Scientist: The target is an Oscillatoriales response regulator with a CheY-like receiver domain and a winged-helix DNA-binding domain, possibly shown only in part: MNLVAKRKKILVVEDNLAYIHILKFAFEHSNWWAEAEIETVNDGKEAIDYLSRNQGNSGNHQGSDQLPHLILSDINMPHLSGLELLAWIRQTDHLKDLPFILMSSYIQPIELEIIQSLKANYYFIKPLTIPELLNNLNQTIKQLQLKEATVLEKL

The starting nanobody, numbered sequentially, is: QVQLQESGGGLVQSGGSLRLSCAASRNPFIALLMGWYRQAPGNQRELVASIRINGDTNYVDSVKGRFTISRDIAENTVYLQMNSLNPEDTAVYYCKGLGLFRGRYSDYWGKGTQVTVSS

Here is the predicted structure of the unmutated complex.
Amino acid sequence: MNLVAKRKKILVVEDNLAYIHILKFAFEHSNWWAEAEIETVNDGKEAIDYLSRNQGNSGNHQGSDQLPHLILSDINMPHLSGLELLAWIRQTDHLKDLPFILMSSYIQPIELEIIQSLKANYYFIKPLTIPELLNNLNQTIKQLQLKEATVLEKL
Amino acid sequence: QVQLQESGGGLVQSGGSLRLSCAASRNPFIALLMGWYRQAPGNQRELVASIRINGDTNYVDSVKGRFTISRDIAENTVYLQMNSLNPEDTAVYYCKGLGLFRGRYSDYWGKGTQVTVSS
């Protein structure tokens, strides 16, 4: 019997290229995140375009359009903020339960009200150190009760 | 632009009930505060009821116990259940929304719906 490794897919929504590099470094030093398939887009509009393309369909094609298993998004981005992206996801029937995590350098009281009302699964302040970032990434896994990022499946 | 669209107005007998609905036209729109205002002929527009995104409600005294405001965040819709109506409730009812759209916080108004309560 032959098994194939299948990785969890994570969508990262972040407009700051320097912070994307920091995140990738942190991912490589986390057991779960290092084994996940990470895709990045640079704002909320690109995230909507990415998620909308998963509606594609070609006959004979097996399971090719896979939604991400979770989204990790910054709040402050050009064109469409992380809060507006979250709102769009919660208002879109086939996406409304998608795990959604927010990060930001600062969260205003009104933003926290929105985060809670739209039922973000977790949020954290972008920490100044890599060890704190790793702690938040691991807490994300714990909060979502996620299992292994790679699962063996039969062909 | 966000547009608010009211529905559910009409003519009803005293003691009756109506349910007003107001839906926002654009997605995503994050409505932080939605509310109902009313204006009878010759009067100023007055707040009737409001509801925050966190579920907190506010009512003018004259409608407490008779009217209930609620919302569906996913559908961007607010409702006003109006029970035990009397002729003094006759007015044009306007929906108002304060919210975030394309990075800006703004107020939006509906065009209004007529409610007429006959004796």
């Amino acid at each position: 019997m032959n098994l194939v490794a299948k990785r969890k897919k994570i969508l990262v929504v972040e407009d700051n290229l320097a912070y994307i590099h920091i995140l990738k470094f942190a991912f490589e030093h986390s057991n779960w995140w290092a084994e996940a398939e990470i895709e990045t887009v640079n704002d909320g509009k690109e995230a909507i375009d990415y998620l909308s393309r998963n509606q594609g369909n070609s006959g004979n094609h097996q399971g090719s359009d896979q939604l991400p298993h979770l989204i990790l998004s910054d709040i402050n981005m050009p064109h469409l903020s992380g809060l507006e992206l979250l709102a769009w996801i919660r208002q879109t029937d086939h996406l409304k339960d998608l795990p959604f995590i927010l990060m930001s350098s600062y969260i205003q009281p009104i933003e926290l009200e929105i985060i809670q009302s739209l039922k973000a699964n977790y949020y954290f302040i972008k920490p100044l150190t890599i060890p704190e970032l790793l702690n938040n990434l691991n807490q994300t896994i714990k909060q979502l009760q996620l299992k292994e990022a790679t699962v063996l499946e039969k062909l | 632009q966000v547009q608010l669209q009211e529905s559910g107005g009409g003519l009803v007998q005293s003691g009756g009930s109506l349910r007003l609905s107001c839906a926002a036209s654009r997605n995503p729109f994050i409505a932080l505060l939605m509310g109902w205002y009313r204006q009878a002929p010759g009067n100023q527009r007055e707040l009737v009821a409001s509801i925050r995104i966190n579920g907190d409600t506010n009512y003018v005294d004259s409608v407490k116990g008779r009217f209930t405001i609620s919302r569906d965040i996913a559908e961007n819709t607010v409702y006003l259940q109006m029970n035990s109506l009397n002729p003094e409730d006759t007015a044009v009812y306007y929906c108002k929304g304060l919210g975030l759209f394309r990075g800006r916080y703004s107020d939006y108004w509906g065009k209004g719906t007529q409610v007429t309560v006959s004796s």

Colleague: Nothing here rests on measurement; all structures and binding effects are predicted.

Scientist: How does the binder mutation N27W look for binding?

Colleague: Unremarkable, with predicted binding about unchanged. In CDR1, asparagine touches the target's Q91, whereas tryptophan lies against I48, L80 and W88. The binder's P28 loses W88, and its L100 trades E84 for L83, so gains and losses may cancel. We keep the starting template.

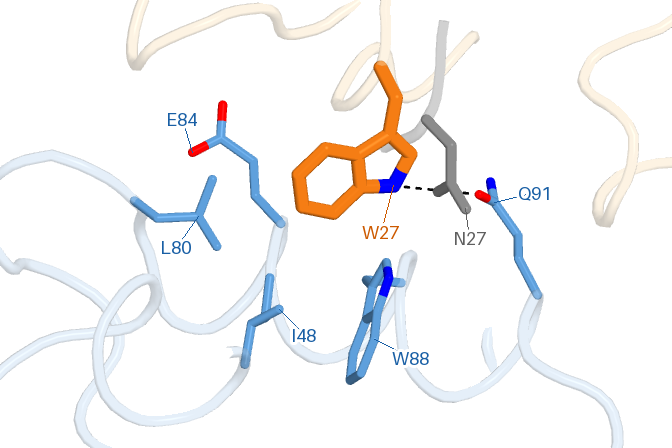
N27W near target I48, L80, E84, W88 and Q91, with the old side chain gray, the new one orange and target residues blue. Only one of the repeated predictions is pictured each time, with dashes for its possible hydrogen bonds; the discussion ignores those that don't recur across predictions.

Scientist: Is the N54D mutant going to bind worse?

Colleague: Yes, far worse, by prediction. This CDR2 asparagine rests against the target's E113, and with aspartate no reliable pose emerges. Placing a negative charge beside a glutamate probably causes repulsion.

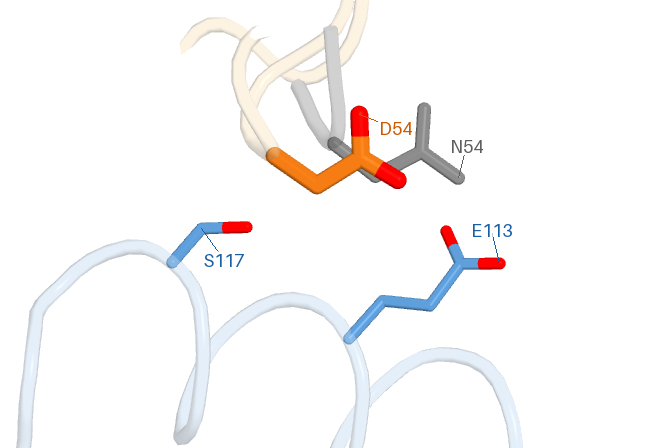
N54D with target E113 and S117.

Scientist: Would swapping the template for I30P improve our hit?

Colleague: No, a large predicted setback. I30 in CDR1 nestles among the target's L83, E84, A87 and I114, while the proline mutant cannot be placed confidently. Proline restricts the backbone and lacks an amide hydrogen, so it may distort the loop.

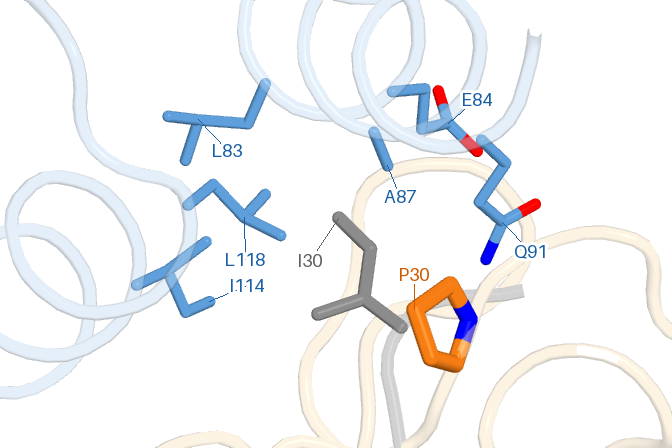
I30P with target L83, E84, A87, Q91, I114 and L118.

Scientist: How does F29M/I30W/F101L look?

Colleague: Poor; predicted binding deteriorates. In the template, F29 only grazes the target's Q91 and F101 grazes E84, while I30 is well surrounded. The mutant has no dependable pose. Tryptophan might crowd position 30, but we can't single out one of three simultaneous mutations.

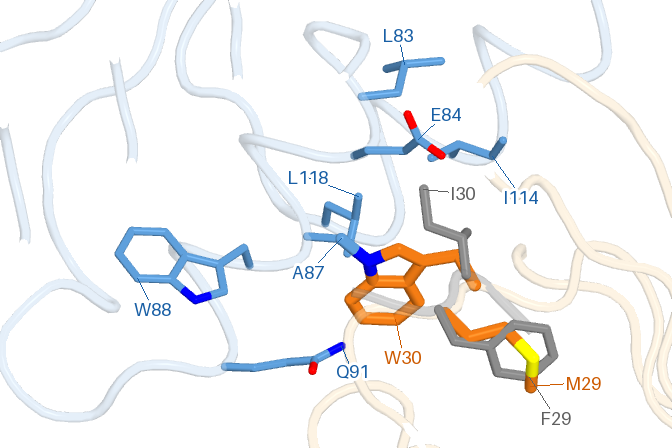
I30W and F29M with target L83, E84, A87, W88, Q91, I114 and L118.

Scientist: Will L98Y bind worse?

Colleague: No, it is predicted to bind better, and becomes the template. This CDR3 leucine has no lasting target contact. Tyrosine just brushes the target's I110, and the binder's L100 picks up L83. The ring may help seat the loop against these hydrophobic residues, since its direct contribution looks small.

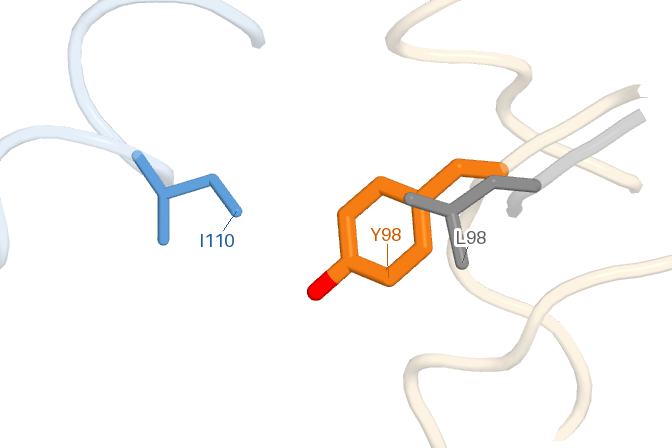
L98Y with target I110.

Scientist: Would adopting R52K improve our hit?

Colleague: No, it's a lateral change in the predictions, so R52 stays. The CDR2 arginine forms a salt bridge with the target's E113. Lysine keeps the charge but makes no stable contact, and the binder's L100 slips off L83. That bridge appears dispensable, at least while the position remains positive.

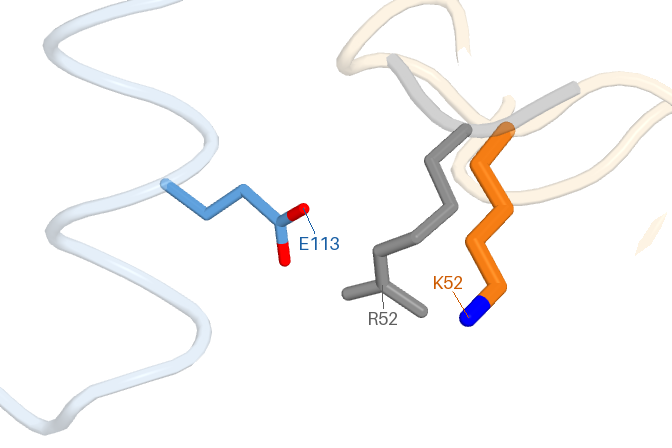
R52K with target E113.

Scientist: What's the outlook for I30V?

Colleague: Promising: predicted binding improves, and we carry it forward. Isoleucine reaches the target's L83, E84, A87 and I114, while valine keeps only E84 and I114. Lost contacts don't explain a gain, but a side chain one carbon smaller, still branched and hydrophobic, may fit a tight space more comfortably.

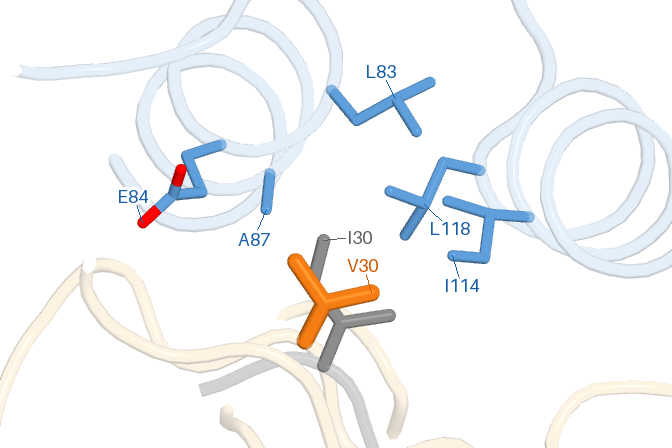
I30V with target L83, E84, A87, I114 and L118.

Scientist: Is L32V going to weaken binding?

Colleague: No, it is expected to strengthen it, and joins the template. Both side chains at this CDR1 position sit against the target's I110 and I114. With valine, the binder's N54 also gains a backbone hydrogen bond with S117. Perhaps the shorter side chain lets neighbouring CDR2 settle against that helix.

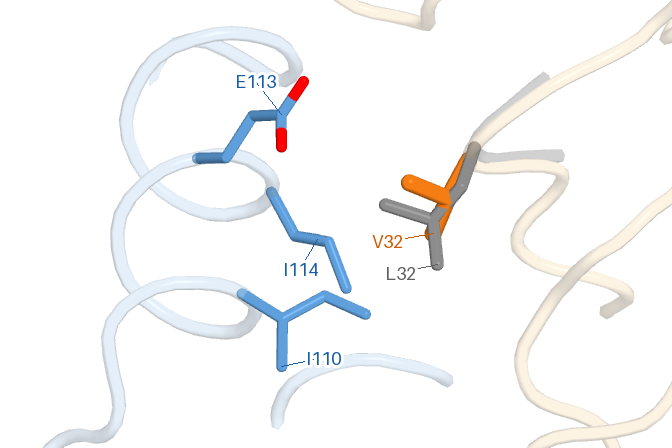
L32V with target I110, E113 and I114.

Scientist: Would switching to Y105Q be an improvement?

Colleague: No, a major setback in modelled binding. The CDR3 tyrosine covers the target's I110 and I114; glutamine retains only I110, and the pose shifts. The binder's L100 moves from L83 to I110, P28 loses W88, and N54 loses its bond with S117. A flexible polar side chain seems a poor substitute for a ring on this greasy surface.

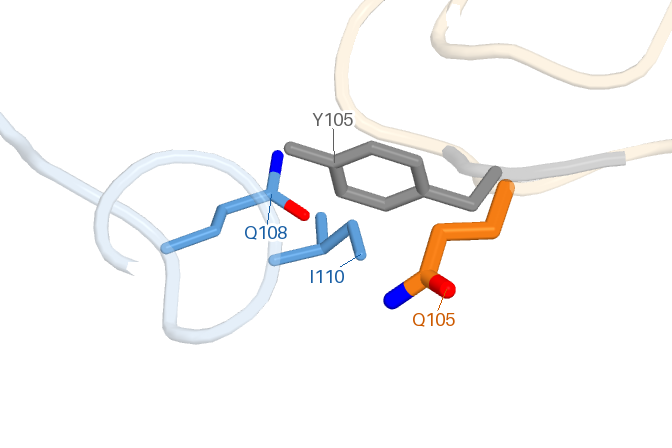
Y105Q with target Q108 and I110, the old binder laid onto the new pose.

Scientist: How about L100A/G103T/Y105F?

Colleague: Very poor; predicted binding drops sharply. L100 lies against the target's L83 and E84, whereas alanine scarcely reaches E84. T103 keeps glycine's backbone hydrogen bond with E84 and adds contact with L80. F105 still covers I110 and I114, but the bond between binder N54 and target S117 disappears. Losing leucine's packing is a plausible cause, though the other mutations could contribute.

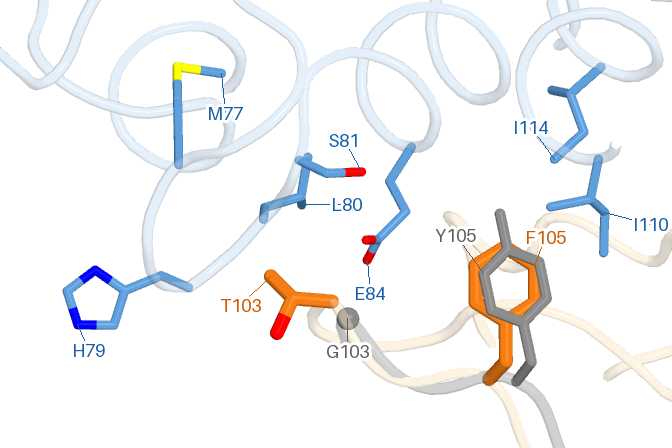
Y105F and G103T with target M77, H79, L80, S81, E84, I110 and I114.

Scientist: Does Y105L bind worse?

Colleague: Yes, worse in the predictions. Leucine holds on to the target's I110 but misses I114, which tyrosine reaches, and the binder's N54 again loses its bond with S117. Hydrophobicity alone is apparently not enough here.

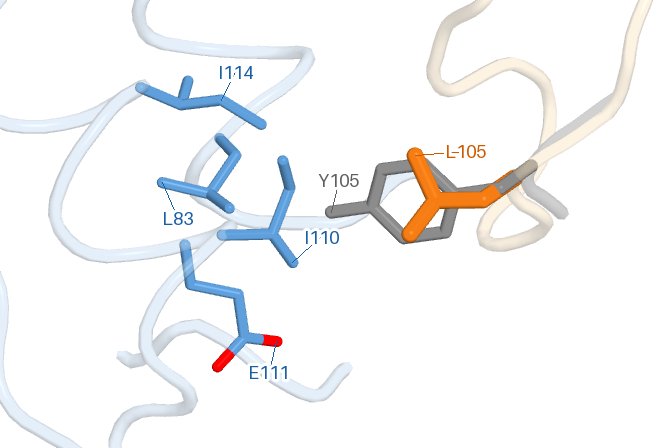
Y105L with target L83, I110, E111 and I114.

Scientist: Would replacing the template with V30Y help?

Colleague: No, it's a large computed setback. Valine fits against the target's E84 and I114, while tyrosine yields no trustworthy pose. Together with valine's advantage over isoleucine, this suggests there is little room for a ring.

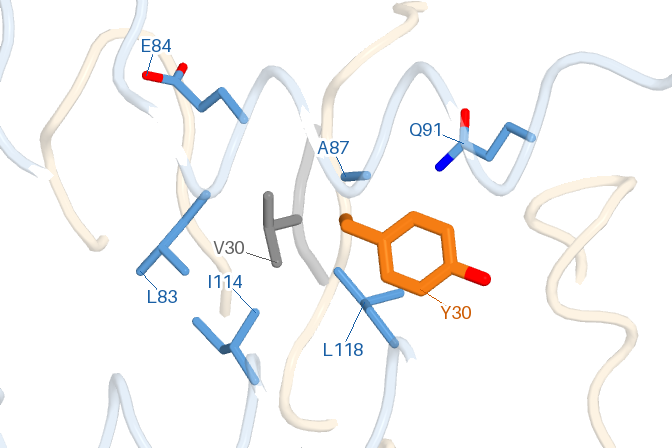
V30Y with target L83, E84, A87, Q91, I114 and L118.

Scientist: How does Y105T look?

Colleague: Very poor; expected binding deteriorates badly. Where tyrosine spans the target's I110 and I114, threonine hardly touches I110, and the nanobody takes a different pose. It is probably too short and polar to hold this part of the interface.

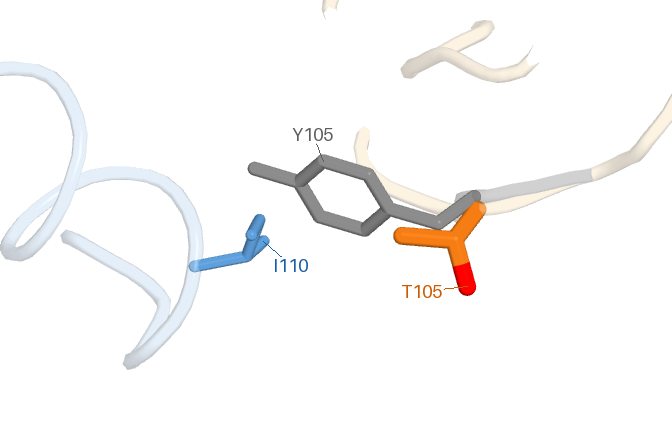
Y105T with target I110, the old binder laid onto the new pose.

Scientist: Is Y105W going to bind worse?

Colleague: Yes, it is predicted to. Tryptophan meets the target's I110 and I114 just as tyrosine does, so the contacts don't explain the loss. Tyrosine's size, shape or hydroxyl may suit the site better, and it stays.

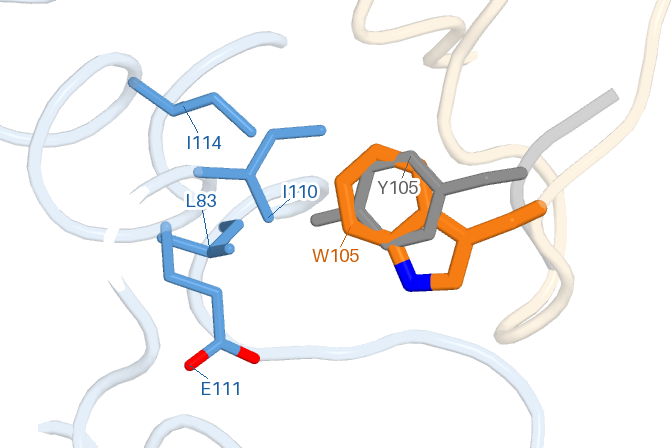
Y105W with target L83, I110, E111 and I114.

Scientist: Would moving to L33E/G99I/G103R improve our hit?

Colleague: Yes, a predicted improvement, making this the template. Binder positions 33 and 99 have no consistent target contact before or after. R103 preserves glycine's backbone bond with E84 and extends over the target's M77, P78 and S81. The binder's P28 gains I48 and V30 gains L83, although Y105 loses I114. Arginine's long reach may help, but the other two mutations could shape the loops, so the credit is shared.

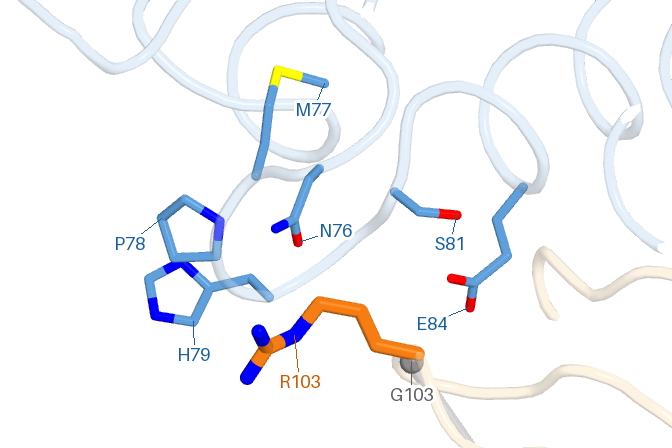
G103R with target N76, M77, P78, H79, S81 and E84.

Scientist: Which design is best overall?

Colleague: The one carrying I30V/L32V/L33E/L98Y/G99I/G103R. It is predicted to bind far better than the start, with a confidently modelled interface: QVQLQESGGGLVQSGGSLRLSCAASRNPFVAVEMGWYRQAPGNQRELVASIRINGDTNYVDSVKGRFTISRDIAENTVYLQMNSLNPEDTAVYYCKGYILFRRRYSDYWGKGTQVTVSS

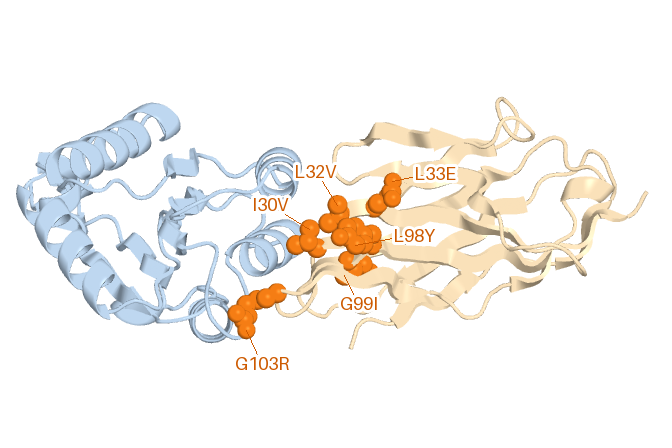
The final complex, with the target pale blue, the binder pale orange and side chains that differ from the start as orange spheres.

Scientist: So what does this target want from a binder?

Colleague: The predictions favor compact, branched hydrophobic side chains in CDR1: V30 against the target's L83, E84 and I114, and V32 against I110 and I114. Beside them, P28 covers the target's I48, L80 and W88.

In CDR3, they favor tyrosine at 98 and at 105, where it rests on the target's I110 and outperforms glutamine, threonine, leucine and tryptophan. L100 lies against the target's L83 and E84, and binder positions 102 and 103 make backbone hydrogen bonds with E84. Arginine at 103 reaches the target's M77 loop, though its benefit appears only in combination with E33 and I99.

In CDR2, I53 meets the target's E113, S117 and L118, neutral N54 bonds with S117, and position 52 accepts arginine or lysine. The binder's framework residues I73 and N76 add hydrogen bonds with the target's Q91.

The predictions argue against proline or a bulky ring at binder position 30, a negative charge at 54 beside the target's E113, and replacing Y105, especially with a smaller polar side chain.